# Mutating a minibinder against a lambda O-like replication protein

The target is the bacteriophage lambda Replication protein O N-terminal domain-containing protein from Alcaligenaceae.

Target sequence: MARKTTSPRQNRDGSRFLALPHVVLESEAFKSLTGHQIKLLLDIAMQLNKGNVNNGRLQASWRYLSEDRGWTSKDTINRALVALQERGLIFCTRQGSFPKSTSWFAVTWMPLYHHSDMHCGPQSLPRGAYAHWQEKITSSCTETGPTKSPIGPKFVQENSIIGPKTVPMEGKIAIS

Starting minibinder: QDDDEREFYEDFQPYQRRYYARQFERYFERYKQGGNIREFRQYRGFFLFNFSPEEFAELFPDDPELRRFFYYVMRNFRFQ

Modelled complex:
Amino acid sequence: MARKTTSPRQNRDGSRFLALPHVVLESEAFKSLTGHQIKLLLDIAMQLNKGNVNNGRLQASWRYLSEDRGWTSKDTINRALVALQERGLIFCTRQGSFPKSTSWFAVTWMPLYHHSDMHCGPQSLPRGAYAHWQEKITSSCTETGPTKSPIGPKFVQENSIIGPKTVPMEGKIAIS
Amino acid sequence: QDDDEREFYEDFQPYQRRYYARQFERYFERYKQGGNIREFRQYRGFFLFNFSPEEFAELFPDDPELRRFFYYVMRNFRFQ
Repeated sequence: MARKTTSPRQNRDGSRFLALPHVVLESEAFKSLTGHQIKLLLDIAMQLNKGNVNNGRLQASWRYLSEDRGWTSKDTINRALVALQERGLIFCTRQGSFPKSTSWFAVTWMPLYHHSDMHCGPQSLPRGAYAHWQEKITSSCTETGPTKSPIGPKFVQENSIIGPKTVPMEGKIAIS
Repeated sequence: QDDDEREFYEDFQPYQRRYYARQFERYFERYKQGGNIREFRQYRGFFLFNFSPEEFAELFPDDPELRRFFYYVMRNFRFQ
């Protein structure tokens, strides 16, 4: 019998783990991520506490990422933040404004734990948005080529890579 | 130190503004196809934070229909 005293078996706070559902890992959204984007997703998601009661207040500040997580490029972080939002893996729940407030994020595979300072309502989190994301491939011209155009399900999510083709419409507006 | 944090936020604004503009375009296209405009409510507050009507118009100078739709949405929905 090992001498089991009240030794603090949890004195290294890093003994917690982050659970990633296979439905996230198997999504086209996740498979499309670069290494930096995966690292940022993990650096945000690992902040989830017991019971996930801070989902919606996860941080991506320069201080946290540069001082604690090894990031060195603001531009790389900012590009990755947009990529994760476009893929429906994270959702911004409060847009920060220096120096008054920081930006807050939620992961989309857990429920939102709402806070009154958020810029969104308690029902605003697009749960599972990553499952519907699909990268639009320029479907030009593989007429006799060996490739096939990806034909994904229709996105109901806002973060499609499909570029808009806006055509100026003089005076025409759908009154709705 | 505070300069670095300020720069980070300022550098992010153009990326985030472009992201929200793209989301608005996507909802407008979905709305034209019979989509439910209530799906846009989650972004309304973020649009008010990022754009005046004049700034939004500068992003889409050749699409007056999209600009009119922006005014319609902003007037008819409040932050949830």

Every structure and outcome here is a computed prediction, and none rests on a binding measurement.

## Mutant 1: tyrosine 15 to leucine

Q: Tyr15, on the binder's first helix, hydrogen-bonds to target Asp75 and lies against Asn78, Arg79 and Val82. What does leucine do in its place?

A: The modelled interface improves, and this mutant becomes the current lead. Leu15 touches only target Asn78, but the binder shifts, and its Phe8 and Tyr19 gain hydrogen bonds to target Asn78 and Gln85, respectively. The smaller side chain may let the two helices settle together more comfortably.

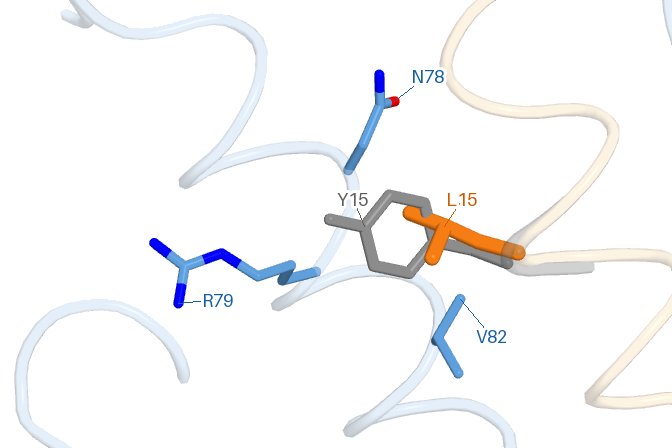
Tyrosine 15 to leucine beside target Asn78, Arg79 and Val82, with the old side chain overlaid in gray, the new one orange and the target's residues blue. Here and below, any dashes link polar atoms that lie close in one sampled model; only those that persist from model to model count as bonds in the text.

## Mutant 2: tyrosine 9 to glutamine, glutamine 13 to asparagine

Q: On the first helix, binder Tyr9 rests against the target loop carrying Gly96, Phe98 and Thr102 and hydrogen-bonds to the Ser103 backbone. Binder Gln13 hydrogen-bonds to target Gln95. What happens when both shrink?

A: The pair is predicted to destabilize the complex severely, so the current lead stays. No reliable binding arrangement emerges. The hold on this loop may be weakened, but the two mutations cannot be judged separately here.

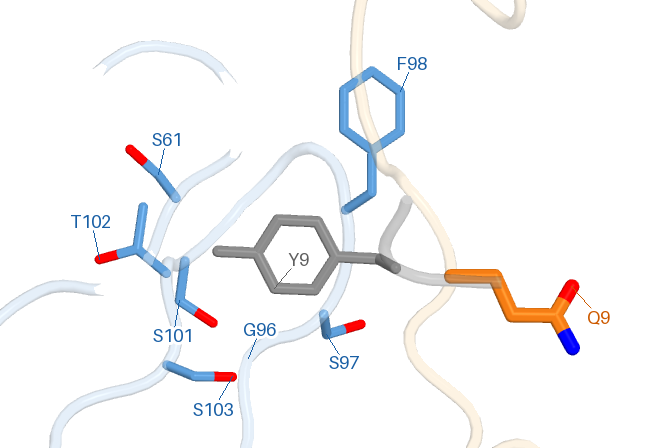
Tyrosine 9 to glutamine, overlaid on the earlier pose near target Gly96, Phe98, Thr102 and Ser103.

## Mutant 3: tyrosine 9 to glutamine, phenylalanine 46 to tyrosine, phenylalanine 49 to arginine

Q: Binder Tyr9 lies along the target's Phe98 loop. On the second helix, binder Phe46 touches target Phe91, Cys92, Thr93, His119 and Cys120, while binder Phe49 meets target Gln95 and His119. What comes of replacing all three aromatics?

A: The combination is predicted to be advantageous, and all three mutations carry forward. In a shifted pose, Gln9 touches target Phe98 and hydrogen-bonds to the backbone of Phe98 and Ser101. Tyr46 meets target Gln95, Arg49 meets target His119, and binder Gln42 reaches target Phe91. An amide suits exposed loop backbone because it both donates and accepts hydrogen bonds, though no single mutation can take the credit.

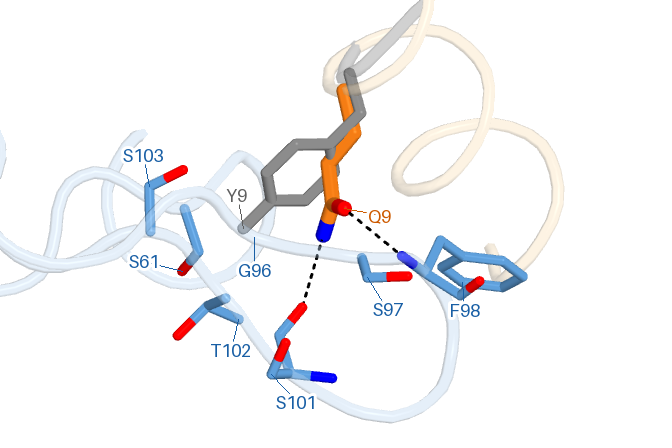
Tyrosine 9 to glutamine beside the target loop from Gly96 to Ser103.

## Mutant 4: phenylalanine 8 to tyrosine, leucine 15 to alanine, phenylalanine 69 to valine

Q: Binder Phe8 sits among target Ser61, Trp62, Lys74, Ile77 and Asn78, and binder Leu15 touches target Asn78 and Arg79. Phe69, on the binder's fourth helix, has no lasting target contact. How does this trio of mutations fare?

A: The modelled interface deteriorates sharply, and the binder cannot be placed with confidence. An added hydroxyl may crowd the site around position 8, alanine may be too small, or valine may loosen the binder's own fold.

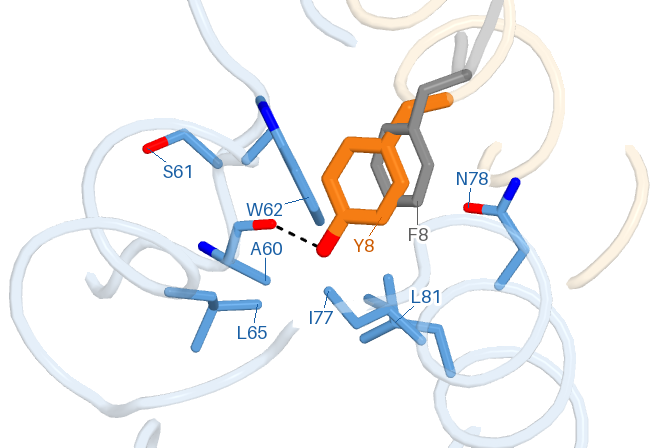
Phenylalanine 8 to tyrosine among target Ser61, Trp62, Ile77, Asn78 and Leu81.

## Mutant 5: tyrosine 19 to phenylalanine

Q: Binder Tyr19, on the first helix, leans on target Gln85 and Glu86 and hydrogen-bonds to the Gln85 backbone. What does removing its hydroxyl do?

A: It is predicted to be tolerated, with essentially no change, and the current lead keeps tyrosine. Phe19 has the same neighbours without the hydrogen bond, while binder Gln42 and Tyr43 slip off target Phe91. The hydroxyl appears dispensable.

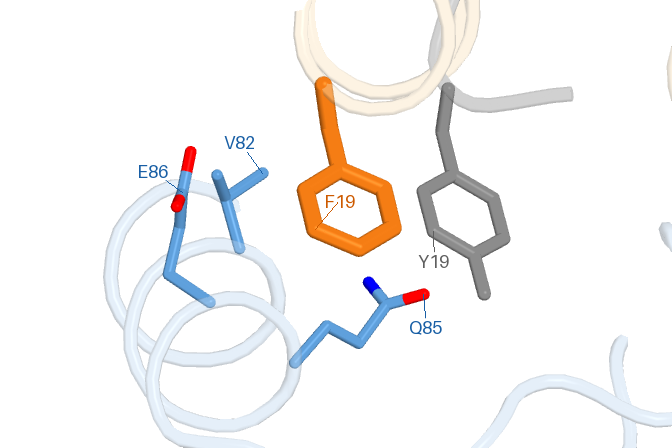
Tyrosine 19 to phenylalanine next to target Val82, Gln85 and Glu86.

## Mutant 6: arginine 6 to glutamate, proline 14 to glutamate, tyrosine 43 to glutamine

Q: On the binder's first helix, Arg6 lies against target Phe98 and Pro14 makes no consistent target contact. On the second, Tyr43 touches target Phe91. What follows from changing all three?

A: This set is predicted to destabilize the complex and is dropped. Glu6 and Gln43 keep the old aromatic partners, and binder Gln13 gains a hydrogen bond to the target Gly96 backbone. However, binder Gln42 leaves target Phe91, and binder Asn50 loses its bond to target Gln95. A looser second helix may contribute.

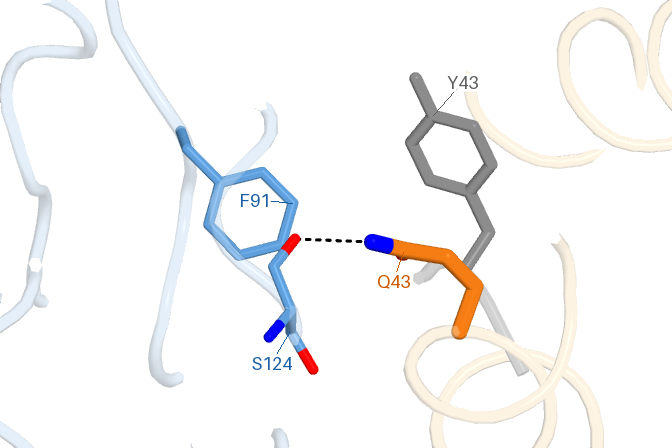
Tyrosine 43 to glutamine near target Phe91 and Ser124.

## Mutant 7: arginine 6 to glutamate

Q: Binder Arg6 rests on target Phe98. What if its charge is reversed with nothing else altered?

A: The reversal is predicted to be highly damaging, leaving no dependable pose. Arginine can interact favorably with the face of an aromatic ring, which glutamate does poorly. Glutamate also adds negative charge to an already acidic stretch of the binder, so either effect could matter.

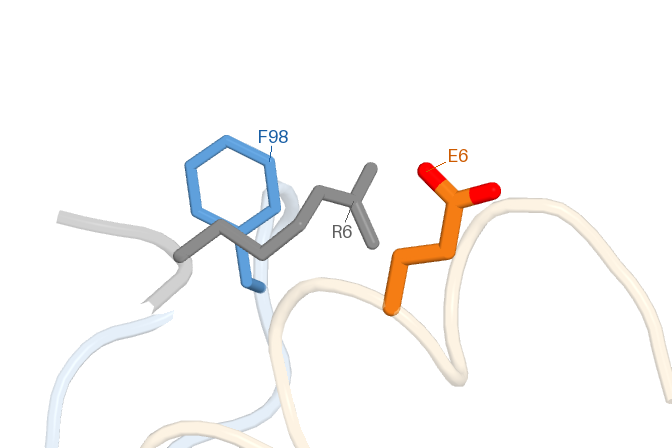
Arginine 6 to glutamate, overlaid on the earlier pose beside target Phe98.

## Mutant 8: arginine 6 to glutamate, glutamine 42 to glycine

Q: Binder Gln42, on the second helix, touches target Phe91, Ser124 and Pro126. What happens if its side chain goes while Arg6, beside target Phe98, becomes glutamate?

A: Strong destabilization is predicted, with no trustworthy placement of the binder. Glu6 does this by itself, so the result says little about glycine.

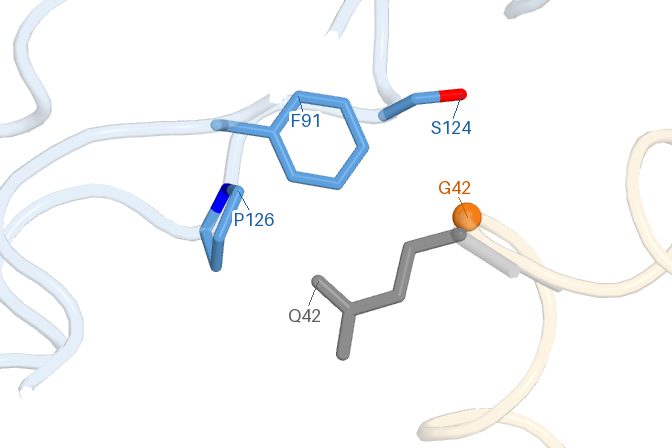
Glutamine 42 to glycine, overlaid on the earlier pose near target Phe91, Ser124 and Pro126.

## Mutant 9: arginine 6 to glutamate, tyrosine 19 to leucine

Q: Binder Arg6 contacts target Phe98, and binder Tyr19 contacts target Gln85 and Glu86. How do glutamate and leucine do together?

A: The modelled interface deteriorates greatly. Both new residues keep the old neighbours, but the pose moves: binder Phe8 loses its backbone hydrogen bond to target Asn78, and binder Tyr43 leaves target Phe91. Glu6 is the likelier culprit, given its effect alone.

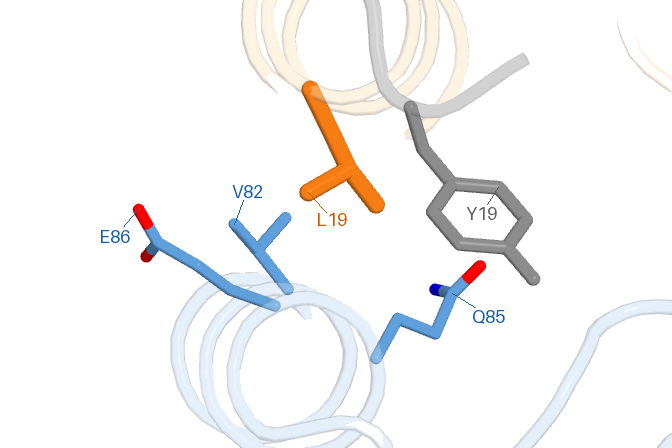
Tyrosine 19 to leucine beside target Val82, Gln85 and Glu86.

## Mutant 10: tyrosine 19 to leucine, glutamine 42 to glycine

Q: Binder Tyr19 sits at target Gln85 and Glu86, and binder Gln42 at target Phe91, Ser124 and Pro126. What does trimming both do?

A: This pairing is predicted to stabilize the complex and becomes the current lead. Leu19 adds a hydrophobic contact with target Val82, while Gly42 only grazes the target. Binder Tyr46 gains hydrogen bonds to the backbone of target Cys92 and Thr93, although binder Gln9 loses its bond to target Ser101. Less bulk may let Tyr46 settle against the target strand, but neither mutation is tested alone.

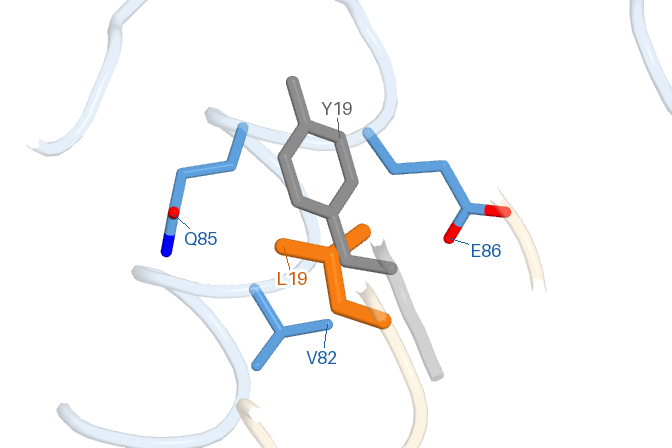
Tyrosine 19 to leucine, shown with target Val82, Gln85 and Glu86.

## Mutant 11: glutamine 13 to asparagine

Q: In the current lead, Gln13 just brushes target Gly96. What does shortening it by one carbon do?

A: It is predicted to be very damaging. Asn13 hydrogen-bonds to target Gln95 and the Gly96 backbone, but binder Gln9 trades target Phe98 for Gly96 and Ser103, and binder Leu19 leaves target Val82. The new bonds may pull the helix out of position, and asparagine also suits helices less well than glutamine.

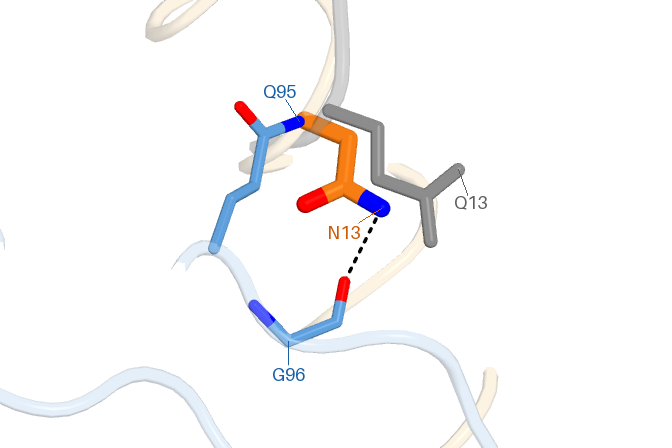
Glutamine 13 to asparagine next to target Gln95 and Gly96.

## Mutant 12: glutamine 1 to histidine, tyrosine 43 to glutamine

Q: Gln1, at the binder's tip, hydrogen-bonds to target Glu67, and binder Tyr43 meets target Phe91. What happens when both are replaced?

A: A large deterioration of the modelled interface follows. His1 bonds to target Arg63 instead, while Gln43 loses target Phe91 and only skims Ser124. Both mutants carrying Gln43 lose ground, which suggests that the aromatic pairing matters, though neither isolates it.

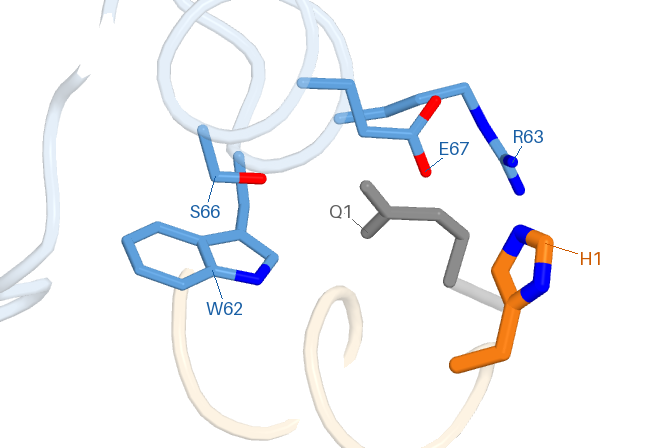
Glutamine 1 to histidine near target Trp62, Arg63, Ser66 and Glu67.

## Mutant 13: aspartate 4 to serine, arginine 6 to glutamate, glutamine 13 to asparagine

Q: Binder Asp4 touches target Trp62 and forms a salt bridge with Lys74. Further along the binder helix, Arg6 meets target Phe98 and Gln13 grazes target Gly96. How does the combination fare?

A: It is predicted to destabilize the complex heavily, and no convincing pose remains. Glu6 and Asn13 are each damaging alone in the predictions, so the cost of removing the salt bridge is unknown.

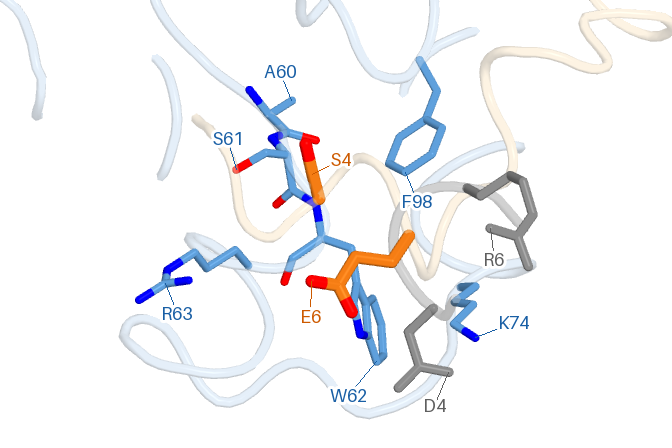
Aspartate 4 to serine and arginine 6 to glutamate, overlaid on the earlier pose near target Trp62, Lys74 and Phe98.

## Mutant 14: arginine 26 to tyrosine, tyrosine 72 to isoleucine

Q: Binder Arg26, on the first helix, forms a salt bridge with target Glu86, while Tyr72, on the fourth, has no persistent target contact. What do these mutations do?

A: Together they are predicted to be severely damaging. Neither new residue holds the target, and a new hydrogen bond from binder Arg49 to target His119 does not compensate. The lost salt bridge is a plausible cause, though Ile72 could also disturb the binder's fold.

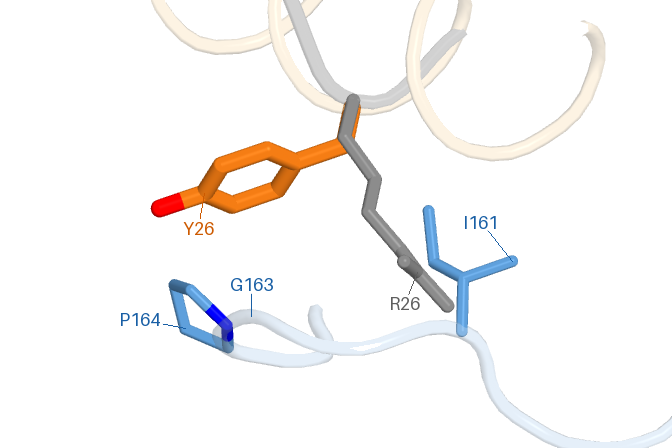
Arginine 26 to tyrosine, with the old binder overlaid on the new pose and target Ile161, Gly163 and Pro164 drawn.

## Mutant 15: arginine 6 to glutamate

Q: Binder Arg6 still lies against target Phe98. How does glutamate behave now that the current lead carries Leu19 and Gly42?

A: The modelled interface again deteriorates drastically, and the binder finds no well-defined position. The preference for arginine over glutamate seems to hold in both backgrounds.

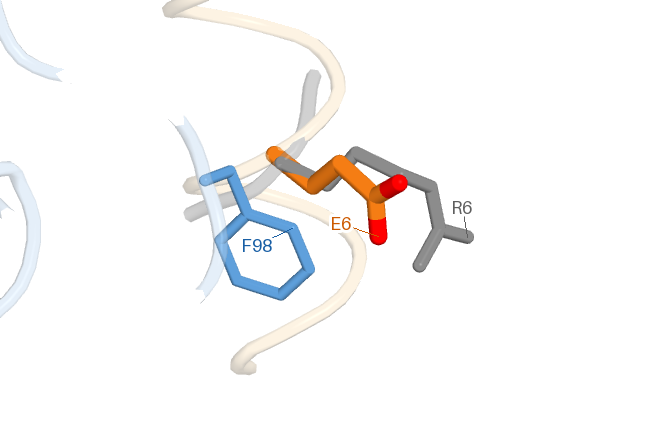
Arginine 6 to glutamate near target Phe98, superimposed on the earlier pose.

## The resulting design

Mutant 10 is the best overall, with a confidently modelled interface that is predicted to be far better than the starting one. It carries tyrosine 9 to glutamine, tyrosine 15 to leucine, tyrosine 19 to leucine, glutamine 42 to glycine, phenylalanine 46 to tyrosine and phenylalanine 49 to arginine.

Final sequence: QDDDEREFQEDFQPLQRRLYARQFERYFERYKQGGNIREFRGYRGYFLRNFSPEEFAELFPDDPELRRFFYYVMRNFRFQ

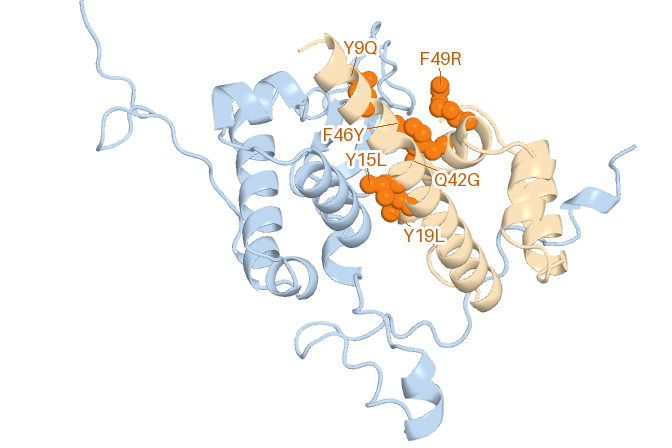
The final complex, with the target pale blue, the binder pale orange and the side chains that differ from the start as orange spheres.

## What this target wants from a binder

Along the binder's first helix, the predictions favor a hydrophobic face. Aromatic Phe8 and Phe12 cover the target surface around Trp62, Ile77, Asn78 and Leu81. Leucine is preferred to tyrosine at position 15, and also at 19 when paired with Gly42.

Polar residues frame that face in the best model. Binder Asp4 and Glu7 pair with target Lys74, binder Glu5 bonds to the backbone of target Trp62 and Arg63, and binder Arg22 and Arg26 pair with target Glu86. Target Phe98 takes binder Arg6 against it and the amide of binder Gln9 at its backbone.

On the second helix, the favored combination is a tiny residue at 42, an aromatic at 43 against target Phe91, and a tyrosine at 46 that bonds to the target backbone from Cys92 to Arg94. Binder Arg49 and Asn50 reach target His119 and Gln95.

The predictions argue most clearly against glutamate at 6 and asparagine at 13, each damaging alone. Replacing binder Asp4, Phe8, Arg26 or Tyr43 also looks risky, though that evidence comes only from combined mutations.